# Tuning a nanobody against a Clostridium regulatory protein

The nanobody covered a largely helical surface on a transcriptional regulatory protein from Clostridium, where hydrophobic side chains lay among charged ones. All structures and binding effects described here were computed estimates, which only experiments could confirm.

Target sequence: MRERIRYMRAIYSLTQKEIGNALGCAKQYITNIEKNRVNATDEKLEEILLITVKLGEAKKHGNFDEIMQELINTRKEIIEKEK

Starting nanobody: QVKLEESGGGLVQAGGSLRLSCAASGSIGKIVLTGWFRQAPGKEREFVADIILDDGITYYADSVKGRFTIYRDNYKNTVYLQMNSLKPEDTAVYYCNALSARLLKNYWGQGTQVTVSS

Computed backbone of the complex, before any changes:
């Protein structure tokens, strides 16, 4: 899964900062995930991969900024529900 | 809402070939990435190959490069894995995997058994 995240990010020409922005985490966390320097659940790795592919497809179709903002807004909404 | 059906598994002697098929049905227009994973008894699930459906870009695990080829049939919405020069180490249950970026969903097939005898 970690290698899949890394090469999908490379294929889509995304930065670790862009992925971290959508997830609400530092780019260093994405770096550490790809290099197997931190533990993560399979569910977290799946989330990172799905976000990577969604941003990549958005970049291909010219929607990157719109989709990034949508992901950020959705994450803020979830945080408010959790207090 | 997306259903994946694997087929083409079976028993084959070392050096032989098999072709696996992954037929997708349902909301298939939303699928952007399809791939194959495998799991041998007592081992973790292992990545085999990926294909991005609209542009045909592929990626392979090092253990299968040069022996396995992933490709798509857009007309049938089917992805294939051609497995050549099979080794006993390739024995596993092979799973099809599909990702929908729009739905943020990951779909798995039920698996098909591949057994390579020496």
């Amino acid at each position: 899964m970690r290698e899949r995240i890394r090469y999908m990010r490379a294929i889509y020409s995304l930065t670790q900062k862009e992925i971290g922005n959508a997830l609400g985490c530092a780019k260093q966390y994405i770096t550490n995930i790809e290099k197997n320097r931190v533990n993560a659940t399979d569910e977290k790795l799946e989330e990172i991969l799905l976000i990577t592919v969604k941003l990549g497809e958005a970049k291909k179709h010219g929607n990157f900024d719109e989709i990034m903002q949508e992901l950020i807004n959705t994450r803020k909404e979830i945080i408010e529900k959790e207090k | 809402q997306v259903k994946l059906e694997e087929s083409g598994g079976g028993l084959v002697q070392a050096g032989g070939s098999l072709r696996l098929s992954c037929a997708a049905s349902g909301s298939i227009g939303k699928i952007v990435l399809t791939g194959w994973f495998r799991q041998a008894p007592g081992k973790e699930r292992e990545f085999v190959a990926d294909i991005i459906l609209d542009d045909g870009i592929t990626y392979y695990a090092d253990s299968v490069k040069g022996r396995f080829t992933i490709y798509r049939d857009n007309y049938k919405n089917t992805v294939y894995l051609q497995m050549n020069s099979l080794k006993p180490e390739d024995t596993a249950v092979y799973y099809c995997n599909a990702l929908s970026a729009r739905l943020l969903k990951n779909y798995w097939g039920q698996g098909t058994q591949v057994t390579v005898s020496s």

Residues are numbered sequentially along each chain, without an antibody numbering scheme. Every swap was made in the nanobody, and each candidate was compared with the parent, the best design up to that point.

## 1. Val32→Ala, Asp54→Arg

Val32 in CDR1 rested against target Glu57, and Asp54 in CDR2 lay near that same negative charge. The candidate was predicted to bind far worse. No reliable pose emerged, so contacts could not explain why a seemingly sensible charge reversal fared badly here.

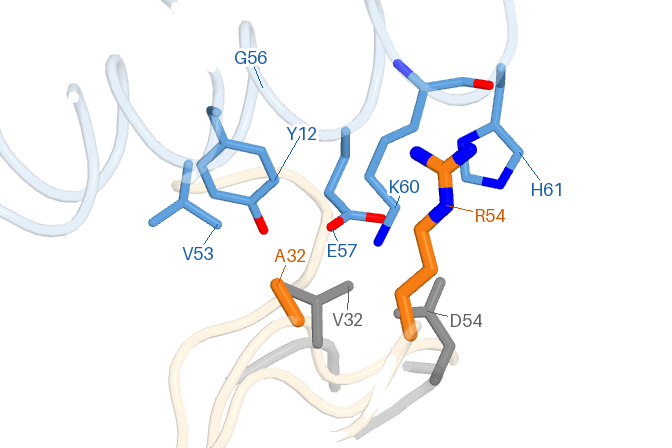
Asp54→Arg and Val32→Ala overlaid on the parent's pose near target Glu57 and Lys60, with old side chains gray, new ones orange and target residues blue. Each close-up shows one of several predicted models, with close polar atoms joined by dashes; the text follows the consensus of the predictions, so the two can differ.

## 2. Asp54→Arg, Ile57→Val, Ala101→Ile

Asp54 faced target Glu57, Ile57 touched target Ile11, and Ala101 in CDR3 sat against target Val53 and Lys54. These swaps were expected to reduce affinity. Arg54 met target His61 and Ile101 reached target Glu57, but Val57 only grazed Ile11, and binder Arg102 lost its backbone hydrogen bond to Lys54. No single cause stood out.

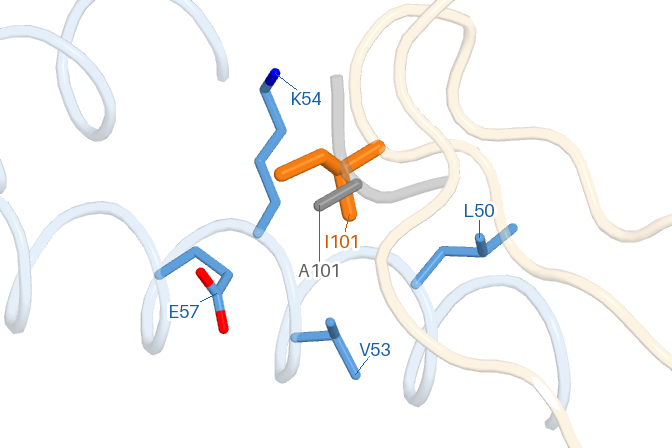
Ala101→Ile beside target Val53, Lys54 and Glu57.

## 3. Leu33→Val, Gly35→Lys, Asn106→Leu

Leu33 contacted target Met8, Gly35 lay at the edge of target Arg4, and Asn106 hydrogen-bonded to target Glu46. Predicted binding was much worse, with no dependable pose. Lysine may have been too large for the glycine's space, and leucine could not supply asparagine's hydrogen bond.

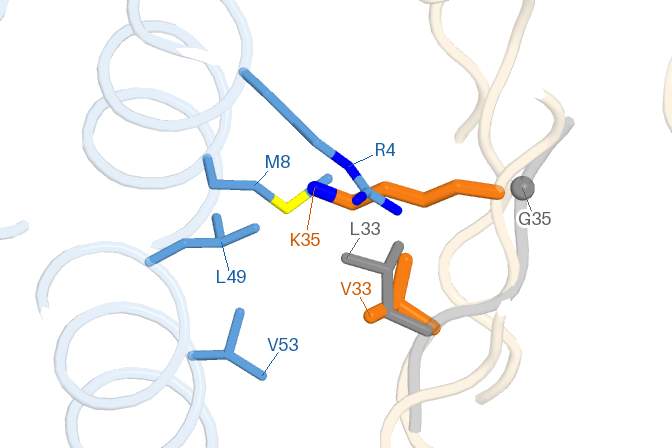
Leu33→Val and Gly35→Lys overlaid on the parent's pose near target Arg4 and Met8.

## 4. Gly29→Ser, Asp54→Ser, Ser100→Asp

Gly29 had no steady partner, Asp54 neighbored target Glu57, and Ser100 brushed target Leu50. Expected affinity was about unchanged, so the parent stayed. Ser54 hydrogen-bonded to target Glu57 and Lys60, while binder Tyr59 lost its bond to target Glu3, perhaps an even trade.

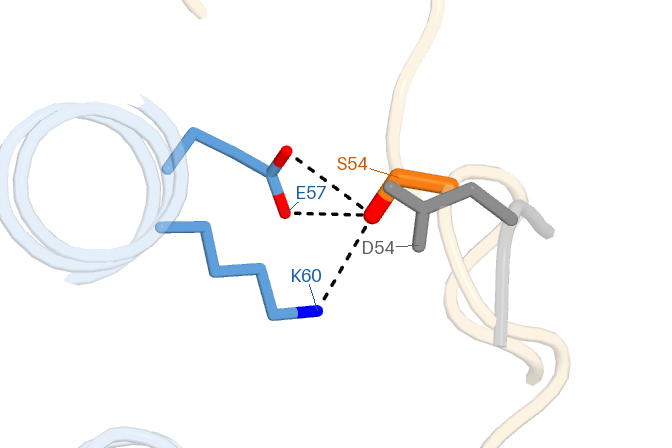
Asp54→Ser with target Glu57 and Lys60.

## 5. Val32→Gly, Ile52→Asp, Leu104→Trp

Val32 touched target Glu57, Ile52 lay on target Met8 and Tyr12, and Leu104 nestled among target Leu50, Ile51 and Lys54. A large drop in affinity was predicted, and the pose was uncertain. Burying aspartate against hydrophobic side chains was a plausible cost, as was tryptophan's bulk.

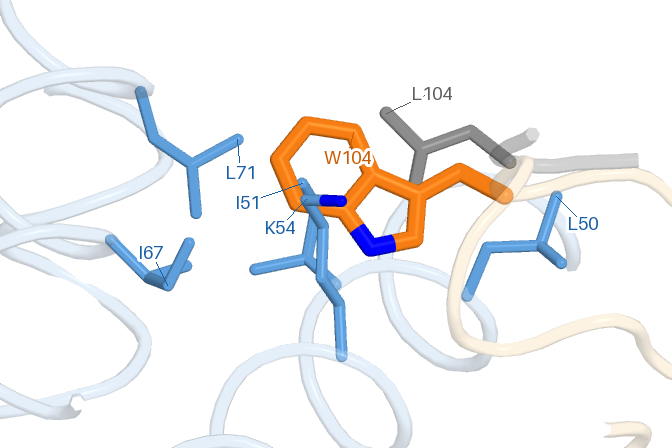
Leu104→Trp overlaid on the parent's pose near target Leu50, Ile51 and Lys54.

## 6. Tyr59→Phe, Ser100→Thr, Leu104→Met

Tyr59 contacted target Tyr7 and hydrogen-bonded to target Glu3, Ser100 skimmed target Leu50, and Leu104 occupied the patch around it. This candidate was predicted to bind worse. Phe59 lacked the bonding hydroxyl, and binder Ala101 shifted its packing from target Lys54 to Glu57. Met104 kept leucine's partners, though its flexible chain may have fitted less snugly.

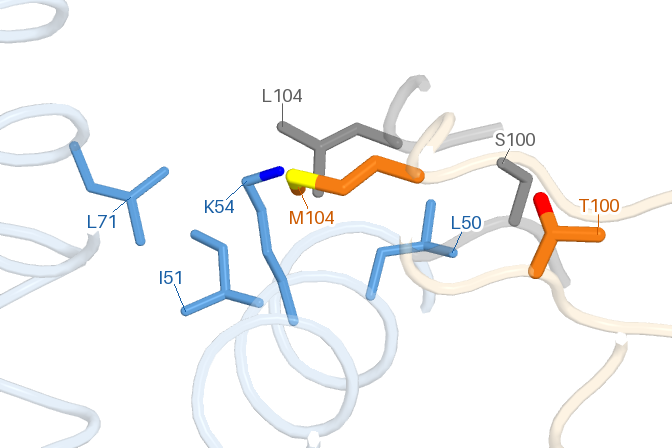
Leu104→Met and Ser100→Thr near target Leu50, Ile51 and Lys54.

## 7. Gly35→Asp, Arg102→Gln, Leu104→Tyr

Gly35 bordered target Arg4, Arg102's backbone bonded to target Lys54, and Leu104 leaned on target Leu50, Ile51 and Lys54. The swaps were expected to reduce affinity sharply, and no convincing pose was found. Crowding at 35 or 104 could have outweighed any attraction between aspartate and Arg4.

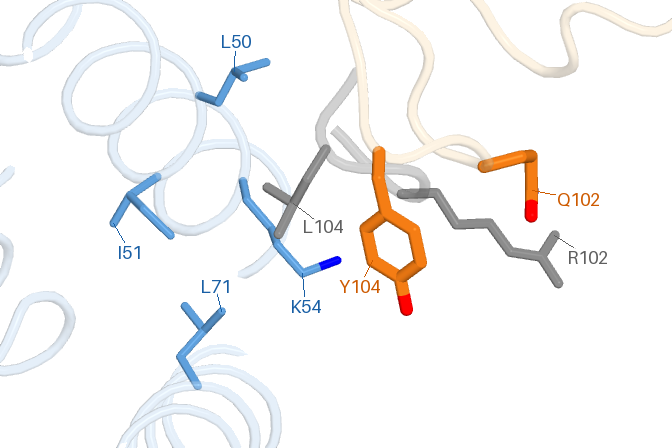
Leu104→Tyr and Arg102→Gln overlaid on the parent's pose near target Leu50 and Lys54.

## 8. Ser100→Asp, Leu103→Arg, Asn106→Ser

In CDR3, Ser100 grazed target Leu50, Leu103 had no steady contact, and Asn106 touched and hydrogen-bonded to target Glu46. The candidate was predicted to bind better and became the parent. Ser106 kept the hydrogen bond, while Asp100 and Arg103 gained no partners. The contacts left the gain unexplained, although charged residues may have suited these peripheral loop positions.

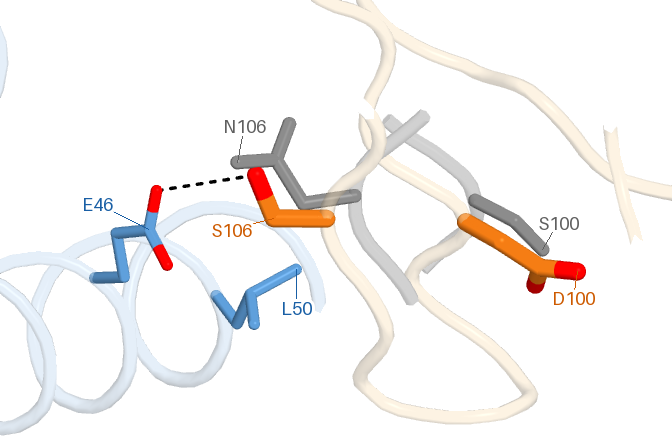
Asn106→Ser and Ser100→Asp with target Glu46 and Leu50.

## 9. Asp54→Glu, Ala101→Ile

Asp54, still near target Glu57, now formed a salt bridge with target Lys60, and Ala101 touched target Val53 and Lys54. The pair was expected to enhance affinity, and both swaps were carried forward. Glu54 added a hydrogen bond to target His61, and Ile101 extended to Glu57. Their longer reach apparently outweighed the hydrogen bonds lost by binder Arg102 and Ser106.

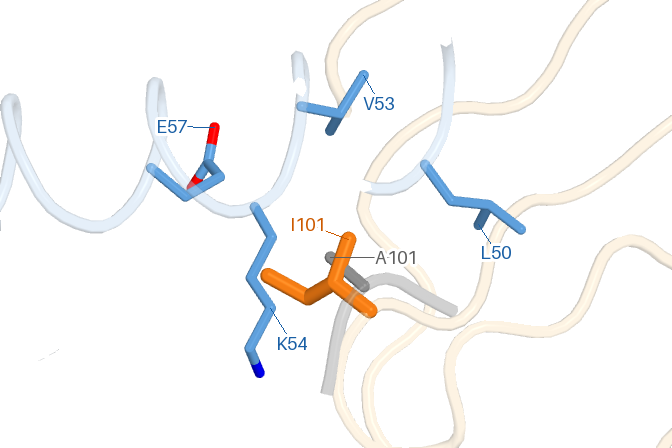
Ala101→Ile among target Leu50, Val53, Lys54 and Glu57.

## 10. Val32→Leu, Leu33→Phe

Val32 and Leu33 rested on target Glu57 and Met8, respectively. With both enlarged, predicted binding was worse. Phe33 reached target Val53, but in CDR2, Asp50 lost contact with Met8, Ile52 with target Tyr12, and Glu54 its bond to target His61. The added bulk probably displaced that neighboring loop.

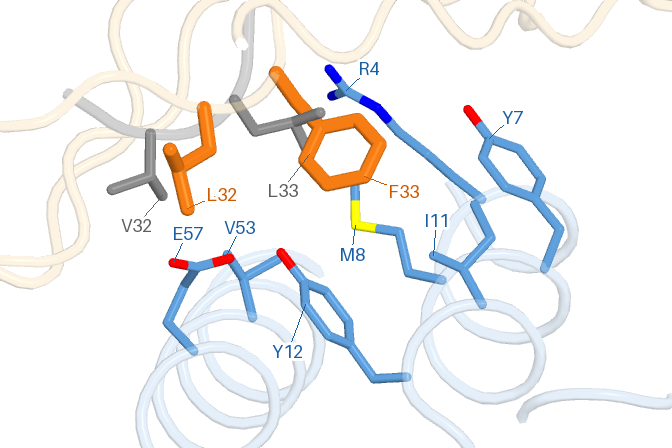
Leu33→Phe and Val32→Leu near target Met8, Val53 and Glu57.

## 11. Asn97→Arg, Leu104→Ile

Asn97 hydrogen-bonded to target Arg4, and Leu104 covered target Leu50, Ile51 and Lys54. Expected affinity fell steeply. Arg97 lost the bond, and Ile104 retained only Lys54. Binder Phe37 left Arg4, while binder Phe47 and Asp50 lost interactions with target Tyr7. Repulsion between the arginines and isoleucine's different branching may both have contributed.

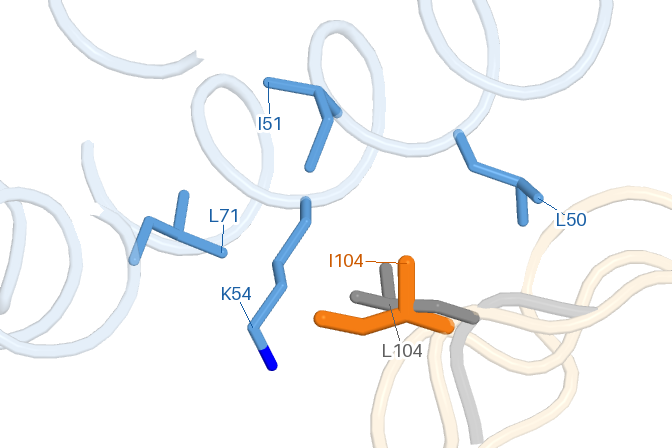
Leu104→Ile beside target Leu50, Ile51 and Lys54.

## 12. Val32→Ala, Glu54→Arg, Ile57→Val

Val32 touched target Glu57, Glu54 lay near that like charge while bonding to target Lys60 and His61, and Ile57 contacted target Ile11. This candidate was predicted to bind better and replaced the parent.

Arg54 formed a salt bridge with Glu57, and binder Leu33 reached target Val53. Ala32 and Val57 largely withdrew from the target, and binder Asp55 lost its salt bridge to Lys60. Charge pairing may have helped, but these swaps had all appeared in weaker candidates, so their value seemed to depend on the surrounding sequence.

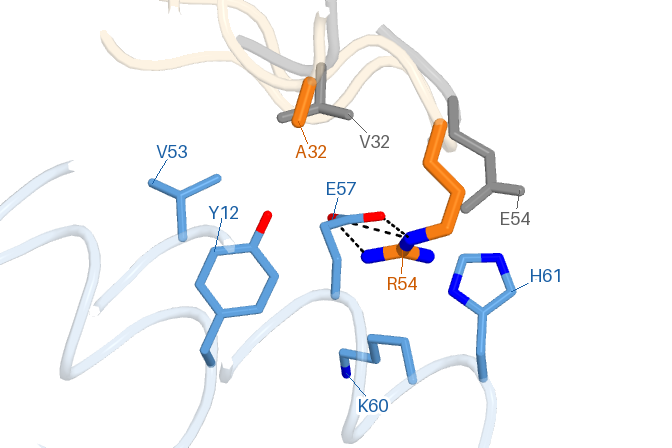
Glu54→Arg and Val32→Ala near target Val53, Glu57 and Lys60.

## 13. Ile52→Tyr, Leu99→Tyr, Leu104→Arg

Ile52 contacted target Met8 and Tyr12, Leu99 target Leu49 and Leu50, and Leu104 target Leu50, Ile51 and Lys54. The result was predicted to bind far worse and lacked a trustworthy pose. Larger, more polar side chains probably fitted these hydrophobic sites poorly.

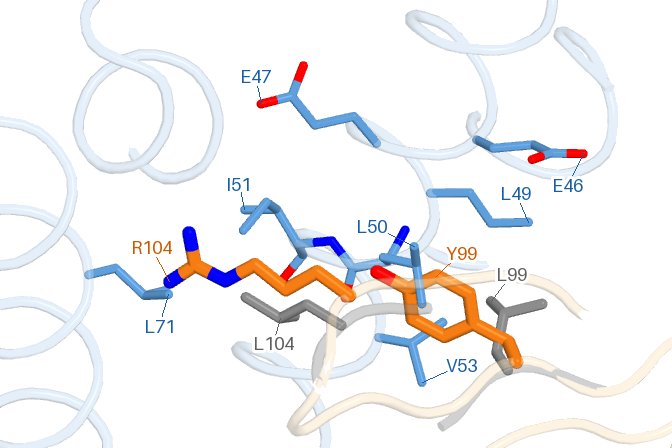
Leu104→Arg and Leu99→Tyr overlaid on the parent's pose near target Leu49, Leu50 and Ile51.

## 14. Ile28→Val, Arg54→Ser, Ile101→Val

Ile28 had no steady contact, Arg54 paired with target Glu57, and Ile101 spanned target Val53, Lys54 and Glu57. Predicted affinity held roughly level, and the parent was kept. Val101 fell short of Glu57, but Ser54 hydrogen-bonded to it and to target Lys60. Binder Asp55 also regained its salt bridge, which may have compensated.

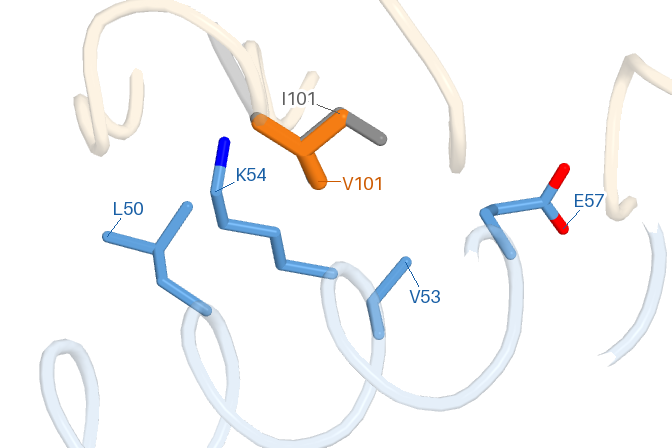
Ile101→Val beside target Val53, Lys54 and Glu57.

## 15. Leu33→Ile, Leu99→Trp, Ser106→Lys

Leu33 lay against target Met8 and Val53, Leu99 against target Leu49 and Leu50, and Ser106 against target Glu46. The swaps were expected to reduce affinity greatly, with no pose clearly supported. Lysine offered a favorable charge, but tryptophan's size or isoleucine's shape may have spoiled the fit.

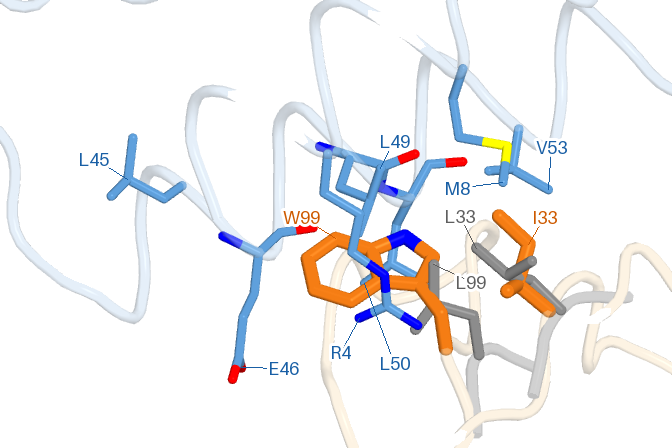
Leu99→Trp and Leu33→Ile overlaid on the parent's pose near target Met8, Leu49 and Leu50.

## 16. Gly35→Glu, Arg54→Gln, Lys105→Tyr

Gly35 sat just beside target Arg4, Arg54 bridged to target Glu57, and Lys105 skimmed target Leu50. Much worse binding was predicted, and the pose was unresolved. Both charges had now accompanied large losses at position 35, hinting at limited room, though never as lone swaps.

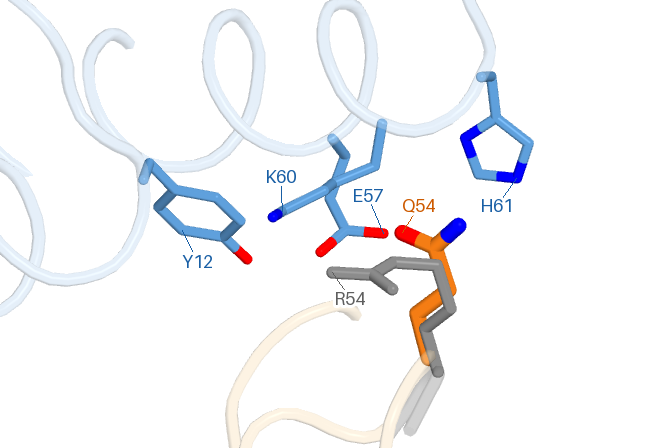
Arg54→Gln overlaid on the parent's pose near target Glu57, Lys60 and His61.

## 17. Leu33→Gln, Thr34→Asp

Leu33 touched target Met8 and Val53, while Thr34 grazed target Arg4. Together, the swaps were expected to reduce affinity substantially. Gln33 kept only Met8, Asp34 formed no salt bridge, and binder Ile52 lost target Tyr12. The new polar groups were probably buried without adequate partners.

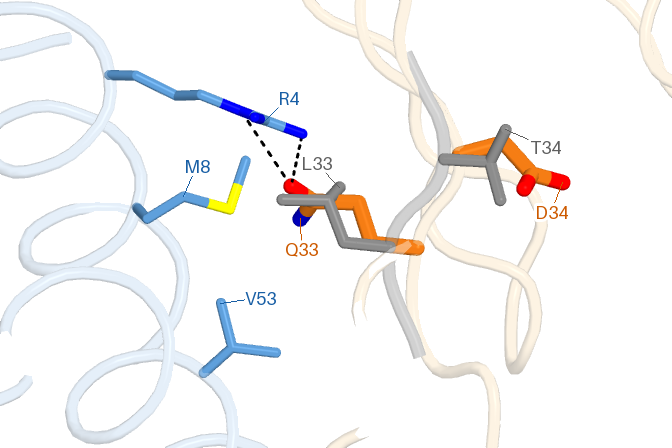
Leu33→Gln and Thr34→Asp with target Arg4, Met8 and Val53.

## 18. Ile31→Leu, Arg54→Ser

Ile31 had no steady partner, and Arg54 engaged target Glu57 and Lys60. The candidate was predicted to bind about as well as the parent, which remained. Ser54 again hydrogen-bonded to both residues, and binder Asp55 recovered its salt bridge to Lys60. This network apparently matched what arginine offered.

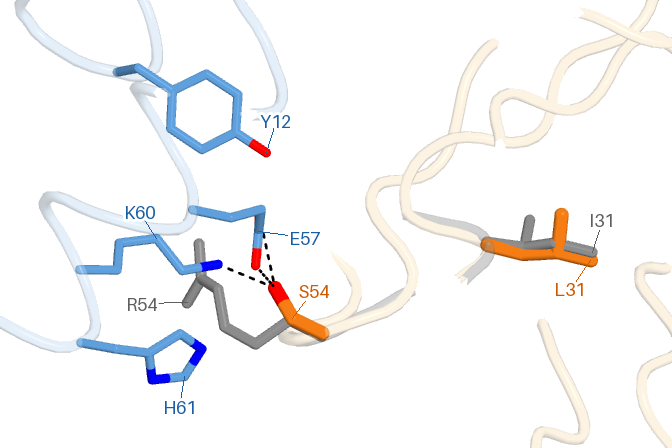
Arg54→Ser and Ile31→Leu near target Tyr12, Glu57 and Lys60.

## 19. Leu99→Met, Ile101→Ala, Leu104→Trp

Leu99 contacted target Leu49 and Leu50, Ile101 target Val53, Lys54 and Glu57, and Leu104 target Leu50, Ile51 and Lys54. Predicted binding was far worse. Met99 kept its partners and Trp104 additionally reached target Leu71, but Ala101 retained only packing on Lys54. The bulky indole may have pushed the loop out of place.

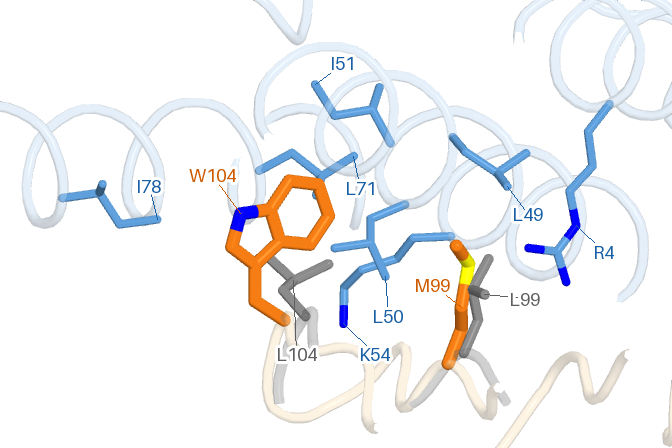
Leu104→Trp and Leu99→Met near target Leu49, Leu50, Ile51 and Leu71.

## What the predictions favored for this target

Candidate 12 was the best overall, with a confidently modelled interface, and was predicted to bind far better than the start. It carried Val32→Ala, Asp54→Arg, Ile57→Val, Ser100→Asp, Ala101→Ile, Leu103→Arg and Asn106→Ser.

Final nanobody: QVKLEESGGGLVQAGGSLRLSCAASGSIGKIALTGWFRQAPGKEREFVADIILRDGVTYYADSVKGRFTIYRDNYKNTVYLQMNSLKPEDTAVYYCNALDIRRLKSYWGQGTQVTVSS

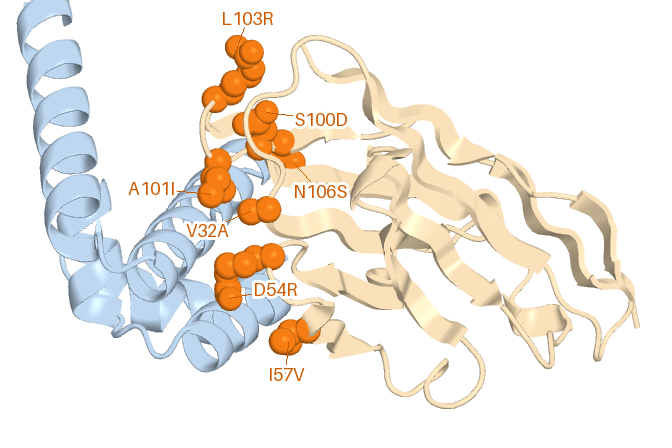
The final complex, with the target pale blue, the binder pale orange and changed side chains as orange spheres.

The predictions favored medium-sized aliphatic side chains on the target's hydrophobic surface. Binder Leu33 and Ile52 covered target Met8, while Leu99, Ile101 and Leu104 lined the helix from target Leu49 to Glu57. Valine also seemed acceptable at 101.

Around target Arg4 and Tyr7, binder Asp50 and Asn97 supplied polar bonds, flanked by aromatic Phe37, Phe47 and Tyr59. Target Glu57 and Lys60 were served similarly by arginine or serine at binder position 54. Target Glu46 met a small Ser106 and a hydrogen bond from framework Trp108.

Every candidate that replaced binder Leu33, Gly35, Ile52, Leu99 or Leu104 was predicted to bind worse. Because swaps came in groups, individual blame remained uncertain, but the pattern argued against adding bulk, charge or different branching at those positions.